Nanobody substitutions against Lactobacillus carbamate kinase

The target is carbamate kinase from Lactobacillus, possibly a single domain of it.

Target sequence: MAEDINADELVILTTVDNAYLNYRKEDQQTIVKVTVDQLKQYLNEGHFVEGSMKPKIEAAIEFTEKTGNSTIITSLKNAAKLNDGVGTIVYN

Starting nanobody, numbered sequentially rather than by an antibody scheme: EVQLVESGGGLVQPGRSLTLSCAASGFLVSTSLVGWYRQAPGKQRELVAAIWGDETGYADSVKGRFTISRDNAKNSIYLQMNSLRPEDTALYYCARHPGEVISPANAYWGQGTQVTVSS

This is the structural model for those sequences.
Amino acid sequence: MAEDINADELVILTTVDNAYLNYRKEDQQTIVKVTVDQLKQYLNEGHFVEGSMKPKIEAAIEFTEKTGNSTIITSLKNAAKLNDGVGTIVYN
Amino acid sequence: EVQLVESGGGLVQPGRSLTLSCAASGFLVSTSLVGWYRQAPGKQRELVAAIWGDETGYADSVKGRFTISRDNAKNSIYLQMNSLRPEDTALYYCARHPGEVISPANAYWGQGTQVTVSS
Repeated sequence: MAEDINADELVILTTVDNAYLNYRKEDQQTIVKVTVDQLKQYLNEGHFVEGSMKPKIEAAIEFTEKTGNSTIITSLKNAAKLNDGVGTIVYN
Repeated sequence: EVQLVESGGGLVQPGRSLTLSCAASGFLVSTSLVGWYRQAPGKQRELVAAIWGDETGYADSVKGRFTISRDNAKNSIYLQMNSLRPEDTALYYCARHPGEVISPANAYWGQGTQVTVSS
């Protein structure tokens, strides 16, 4: 079955719509879809702020590695829309 | 012990309004991620609306018609449902999600209140 019917997906809420590389810098980039391995690399490179996005990234990695299910990081506004492609989708 | 008790469901004609209530105990709605889900016959339970702090979110199918609200003094959340349609017929559940994470598998659920929209 398609993953959009999987009730075991995790949605991690944040005040922003996505995770970003170089947040609030001139070369800011939106992370739309990202594997666990690539996200670990971004985490190691220091892209995520301690005490805010960083713990959420760590939780997304942990959940997706342990379960094989996707994690979505997004705002509450987007989480309830059930639209394709909202937020940052973390997959294995 | 976390408890959620829904009320306010019923049989209504299309185009009418209903207000659902959810009385919560064992946690503070003011600091929690709480929301309303619904389950129509033969369908999976779906998120309808949620509130967390000053943020709200709505499913596209109900946006503009439904409003979630919270009364911290009564430790309750509400769903105002306007312009009801037959497609809104479902068992409506109040839910509390631990932390800042929407996870139906880890949510605390009420028993639900039935809303039936039929002419």

All structures and binding changes here are computed from predicted interfaces, and none is measured.

1. What happens when p.Leu33Lys puts a charge in the binder's CDR1, where leucine rests against target Leu13? The mutant is predicted to bind far worse than its parent, the starting design, and cannot be placed reliably on the target. Burying a charged amine against a hydrophobic side chain probably costs too much.

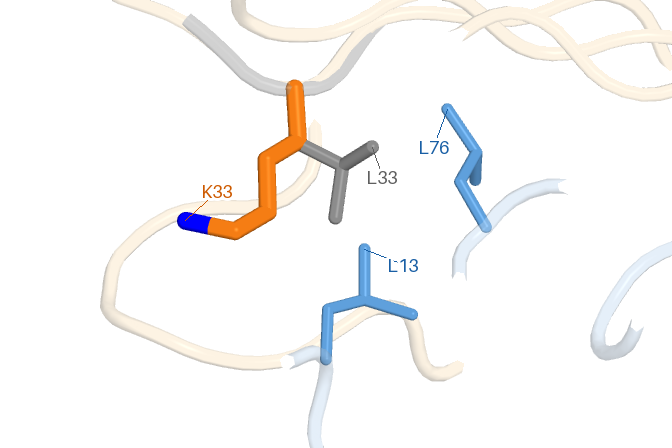
Close-up of p.Leu33Lys laid onto the parent's pose near target Leu13 and Leu76, with the old side chain gray, the new one orange and target residues blue. In every panel, a dashed line is a polar contact in that particular model; the text counts only contacts that most of the models share.

2. Binder Gly57 in CDR2 only grazes target Leu76, Lys77 and Ala80, so what does the ring added by p.Gly57Tyr do? Predicted affinity falls sharply, and no dependable binding arrangement emerges. This helical part of the target may come too close to leave room for tyrosine.

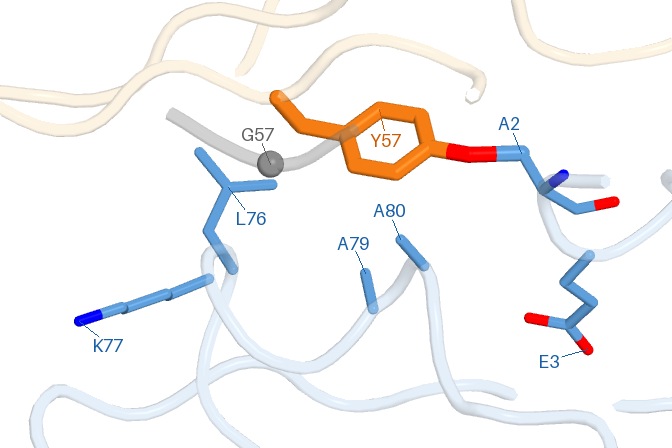
The p.Gly57Tyr site, with target residues including Leu76, Lys77 and Ala80.

3. Does p.Ala59Ser matter, given that this CDR2 alanine just brushes target Ala80? Predicted binding is essentially unchanged, and the parent stays. Serine makes the same faint contact, while binder Ala50 loses its contact with target Leu76. The added hydroxyl seems to fit without finding a useful partner.

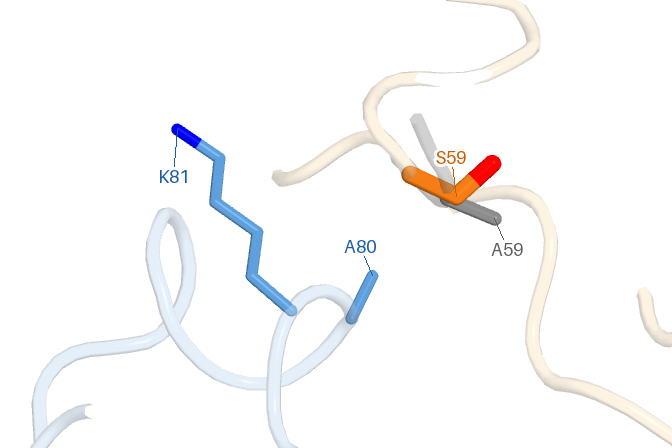
The p.Ala59Ser substitution beside target Ala80 and Lys81.

4. Binder Glu55 leans on target Leu76, while Glu100 in CDR3 forms a salt bridge with target Lys56 and a backbone hydrogen bond with target Leu13. What follows from combining p.Glu55Ile and p.Glu100Ser? The predicted effect is negative, and the mutant's placement is uncertain. Serine cannot form the salt bridge, which is a plausible cause, but either substitution could be responsible.

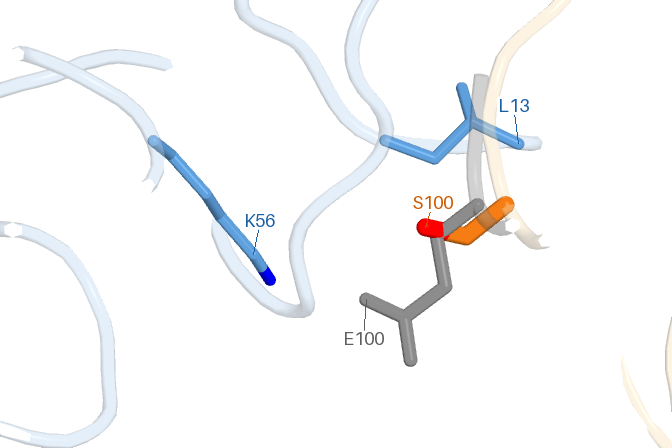
Close-up of p.Glu100Ser with target Leu13 and Lys56.

5. Suppose p.Ala59Ser, at the light contact with target Ala80, is paired with p.Val101Ile, where valine lies against target Leu10 and Ile12. How does the pair compare with the parent? It is predicted to bind about equally well and is not kept. Both new residues retain the old partners, so isoleucine's extra carbon apparently adds little on this target strand.

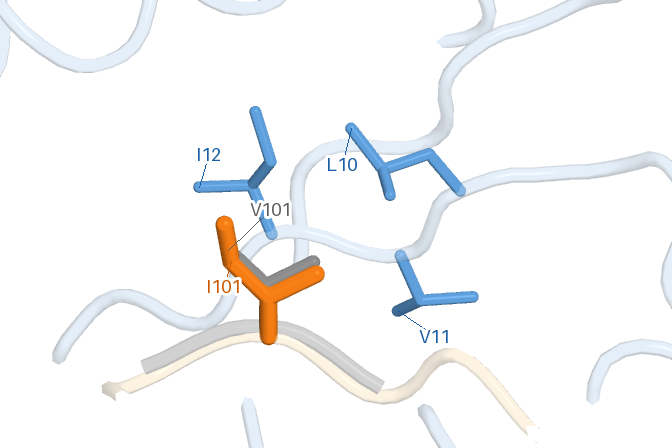
The p.Val101Ile site alongside target Leu10, Val11 and Ile12.

6. Binder Ala50 meets target Leu76, and binder Ile102 sits against target Val11 and Leu13, with a backbone hydrogen bond to Val11. What if p.Ala50Leu and p.Ile102Tyr enlarge both? Predicted binding is greatly reduced, with no trustworthy model of the complex. Crowding is a reasonable guess, though it cannot be assigned to one position.

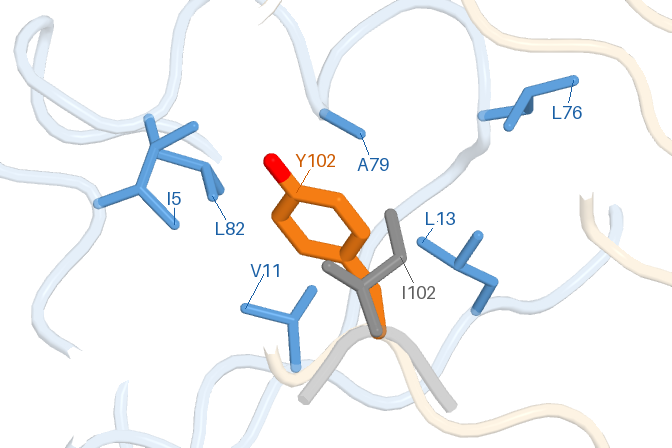
The p.Ile102Tyr substitution among target residues including Val11, Leu13, Leu76 and Ala79.

7. Binder Gly57 skims target Leu76, Lys77 and Ala80, and binder Ala105 hardly reaches target Ala7. How do p.Gly57His and p.Ala105Tyr fare together? This mutant is predicted to bind much worse and finds no convincing position on the target. A ring at 57 may obstruct the helix, as suspected for tyrosine there, although Tyr105 could also contribute.

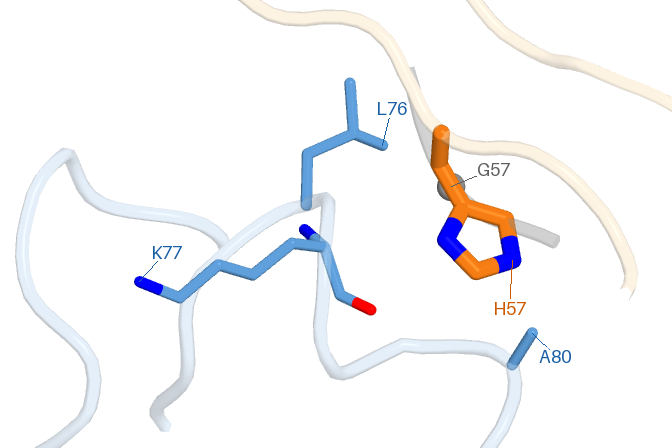
Close-up of p.Gly57His with target Leu76, Lys77 and Ala80.

8. What about p.Gly57Thr alone, at that same glancing contact with target Leu76, Lys77 and Ala80? Predicted affinity holds roughly level, so glycine stays. Threonine nestles against target Leu76 and Lys77 and hydrogen bonds to their backbone, but binder Ala50 loses target Leu76 and binder Asp60 loses target Lys81. A small side chain appears to fit, with its gains perhaps offset by those losses.

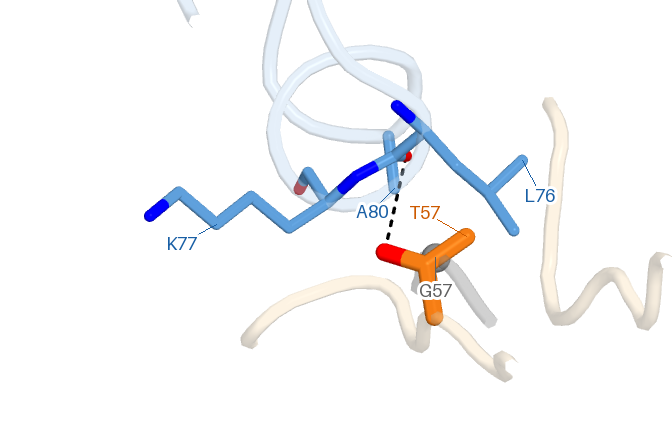
The p.Gly57Thr site facing target Leu76, Lys77 and Ala80.

9. In the binder's CDR3, Val101 covers target Leu10 and Ile12, while Ser103 only grazes Leu10. What do p.Val101Ser and p.Ser103Arg do together? Predicted binding is improved, and this mutant becomes the parent. Ser101 keeps only the Ile12 contact, while Arg103 lies against target Leu10 and Phe63 and forms a salt bridge with target Asp8. Binder Ala105 also reaches Asp8, and binder Ala50 loses target Leu76. Arginine's hydrocarbon stem and charged tip plausibly suit a hydrophobic patch with an acid beside it, but neither substitution is tested alone.

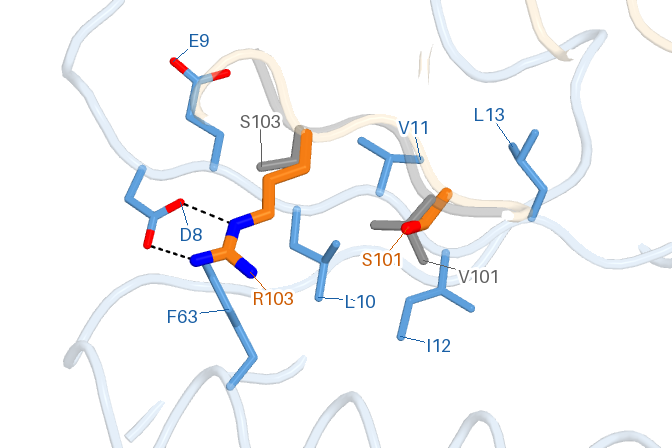
The p.Val101Ser and p.Ser103Arg pair, with target residues including Asp8, Leu10, Ile12 and Phe63.

10. How does the contact between binder Leu33 and target Leu13 respond to p.Leu33Phe? Predicted affinity falls steeply, and the complex can no longer be modelled with confidence. Phenylalanine is hydrophobic too, so the difficulty probably lies in the size and rigidity of its ring.

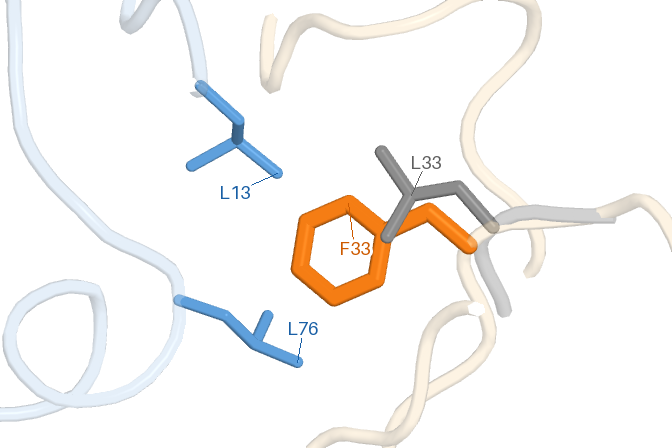
Close-up of p.Leu33Phe with target Leu13 and Leu76.

11. Binder Ile102 now contacts target Leu13 and shares a backbone hydrogen bond with target Val11. Does moving its branch point with p.Ile102Leu make a difference? The predicted effect is about neutral, and isoleucine stays. Leucine preserves both interactions and adds packing against Val11, while binder Ala105 loses target Asp8. Either aliphatic shape seems acceptable here.

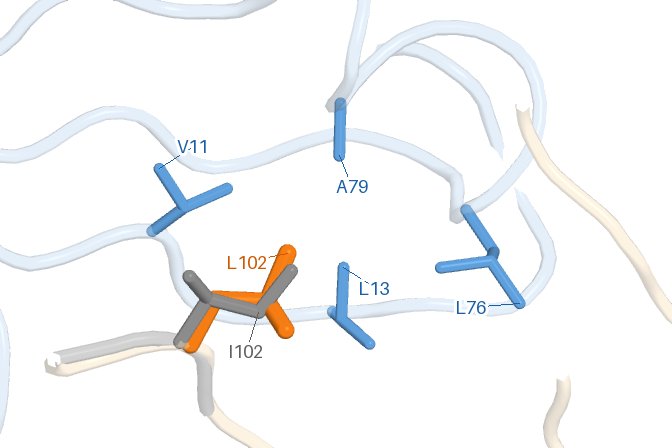
The p.Ile102Leu substitution among target Val11, Leu13, Leu76 and Ala79.

12. With binder Leu33 against target Leu13, and binder Gly57 brushing target Leu76 and Lys77, what comes of p.Leu33Trp plus p.Gly57Phe? The predicted effect is strongly negative, leaving no reliable bound arrangement. Each position has already fared badly with an aromatic residue alone, so crowding at either or both is plausible.

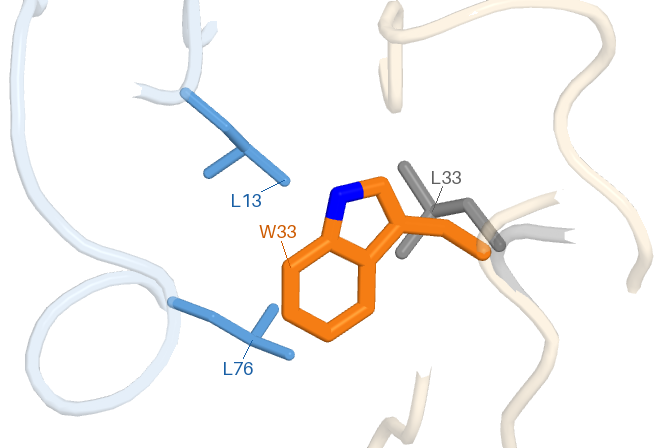
Close-up of p.Leu33Trp laid onto the parent's pose, with target Leu13 and Leu76.

13. Binder Glu100 pairs with the charge of target Lys56 and the backbone of target Leu13, and binder Ser101 touches target Ile12. What if p.Glu100Leu and p.Ser101Trp make both hydrophobic? The mutant is predicted to bind far worse, and where it sits is unclear. Leucine cannot supply the charge, and tryptophan may push the loop away from the target strand, but the two effects cannot be separated.

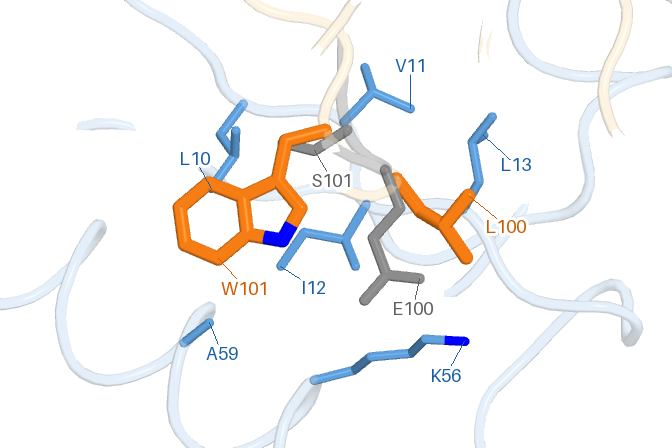
The p.Glu100Leu and p.Ser101Trp pair, with target residues including Leu10, Ile12, Leu13 and Lys56.

14. Binder Leu28 in CDR1 has no consistent contact with the target, so what should we expect of p.Leu28Pro? Predicted affinity rises, and proline is carried forward in the new parent. It makes no consistent contact either, so the interface does not explain the gain. Proline restricts the backbone and might steady the loop, but that is conjecture.

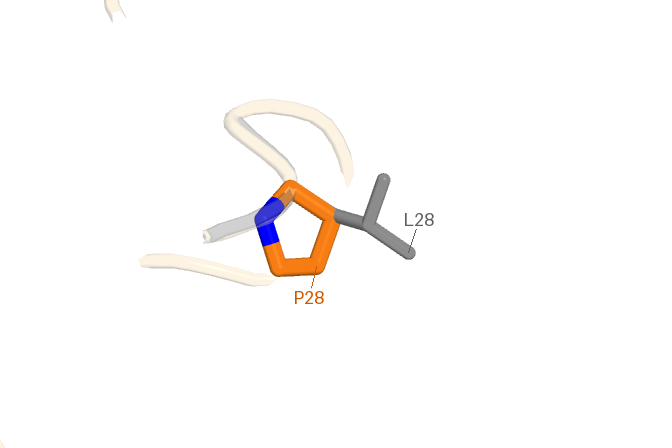
Close-up of p.Leu28Pro, with no target residue near enough to be drawn.

15. Binder Trp52 in CDR2 lays its ring against target Leu13. How does p.Trp52Arg compare? Predicted binding is reduced, and tryptophan stays. Arginine still reaches Leu13, and binder Ala59 gains a contact with target Ala80. A flexible, charged side chain probably covers leucine less effectively than a broad ring does.

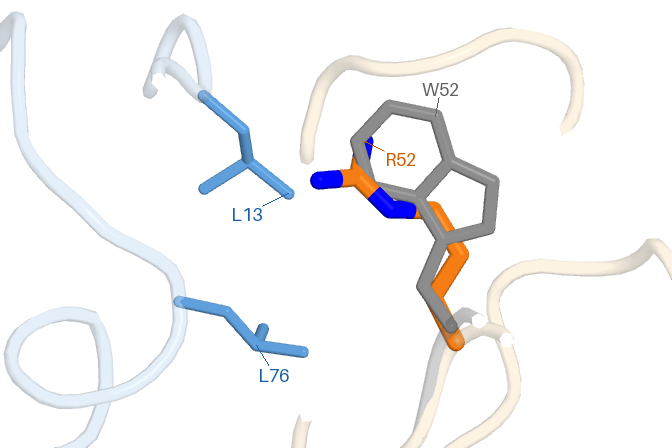
The p.Trp52Arg site beside target Leu13 and Leu76.

16. What does p.Ser101Asp do, where the binder's serine meets target Ile12? Predicted affinity falls a long way, and the mutant has no well-defined placement. Valine, isoleucine and serine have all been accommodated here, which points to charge as the likely problem. Aspartate would face hydrophobic side chains, with the acidic target residues Asp8 and Glu9 a little way along the chain.

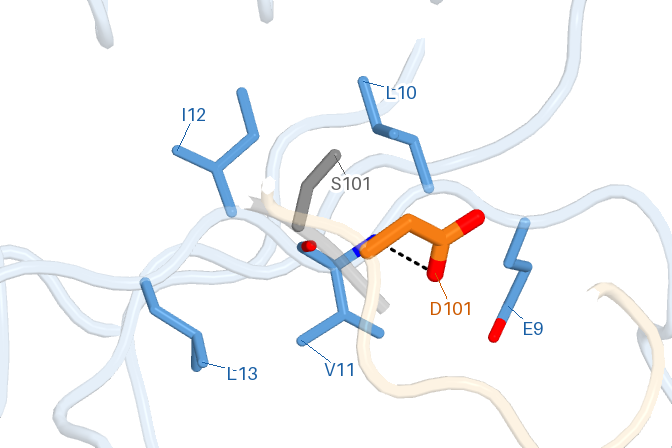
Close-up of p.Ser101Asp with target Glu9 through Leu13.

17. Binder Ile102 touches target Leu13 and bonds to the backbone of target Val11, while binder Arg103 engages target Asp8, Leu10 and Phe63. What is the result of p.Ile102Phe with p.Arg103Ser? Predicted binding is greatly reduced. Phe102 keeps the backbone bond and contacts target Val11, Leu13, Leu76 and Ala79, but Ser103 only skims target Leu10, and binder Ala105 loses target Asp8. Losing arginine's salt bridge and packing may outweigh the added contacts, though the ring could itself be a strained fit.

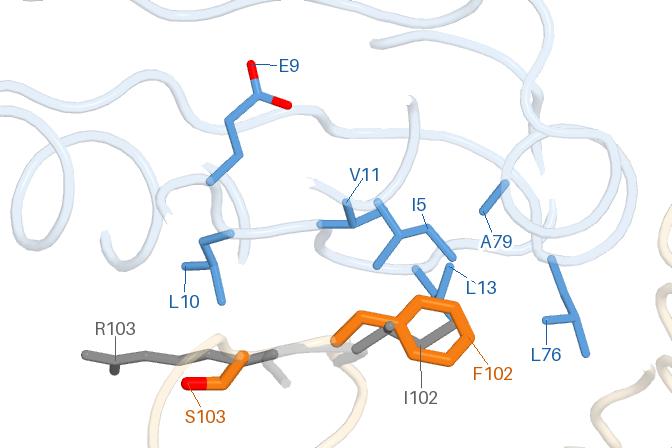
The p.Ile102Phe and p.Arg103Ser pair, with target residues including Leu10, Val11, Leu13, Leu76 and Ala79.

18. What happens when p.Leu33Val shortens the binder side chain that rests on target Leu13? The mutant is predicted to bind better and becomes the parent. Valine keeps that contact, binder Ala50 regains target Leu76, binder Trp52 reaches target Thr14, and binder Ala59 forms a backbone hydrogen bond with target Ala80. Binder Asp60 and Ser101 lose target Lys81 and Ile12, respectively. A compact hydrophobic residue may let CDR2 settle closer, consistent with the poor predictions for lysine and aromatic rings at 33.

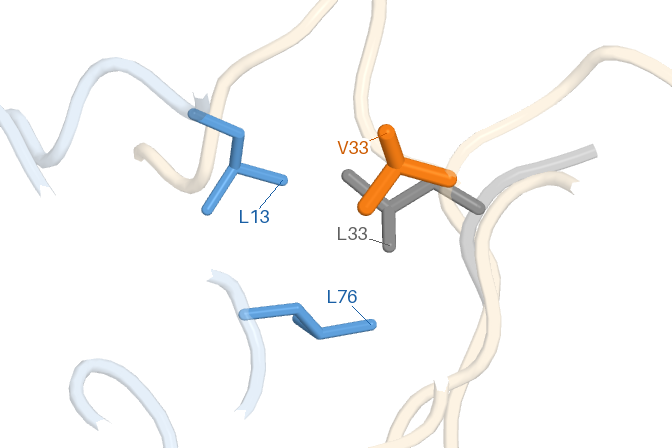
Close-up of p.Leu33Val with target Leu13 and Leu76.

The best design overall carries p.Leu28Pro, p.Leu33Val, p.Val101Ser and p.Ser103Arg. It is predicted to bind far better than the starting nanobody, and its interface is modelled with confidence.

Final sequence: EVQLVESGGGLVQPGRSLTLSCAASGFPVSTSVVGWYRQAPGKQRELVAAIWGDETGYADSVKGRFTISRDNAKNSIYLQMNSLRPEDTALYYCARHPGESIRPANAYWGQGTQVTVSS

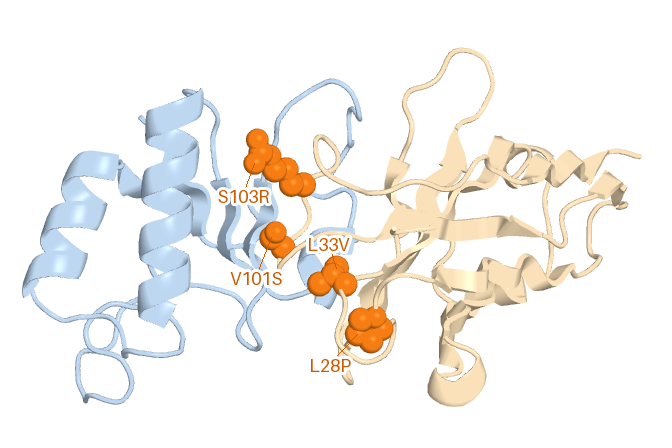
The whole final complex, with the target pale blue, the binder pale orange and the side chains that differ from the start as orange spheres.

What, then, does this target want from a binder? The predictions favor a CDR3 that runs along the target strand, with binder positions 100 and 102 hydrogen bonding to the backbone of target Leu13 and Val11. They favor glutamate at 100 for target Lys56, a modest uncharged residue at 101, isoleucine or leucine at 102, and arginine at 103 to span target Asp8, Leu10 and Phe63. The preferences at 100 and 103 rest on paired substitutions and are less certain.

Around target Leu13 and Leu76, the predictions favor a compact valine at binder position 33 and tryptophan over arginine at 52, with glycine or threonine at 57 beside the helix. Proline is favored at 28 for reasons the contacts do not reveal. In the final model, binder Ala50 and Glu55 meet target Leu76, binder Leu47 and Ala59 meet target Ala80, and binder Arg45, Pro104 and Trp109 gather around target Ile5, though the best side chains for these sites remain unsettled.

The predictions argue against lysine or an aromatic ring at binder position 33, a ring at 57 and aspartate at 101, and more tentatively against rings at 102. Added bulk alone brings no predicted gain in this series, and the favored binder fits closely against the hydrophobic strand while offering opposite charges to target Asp8 and Lys56.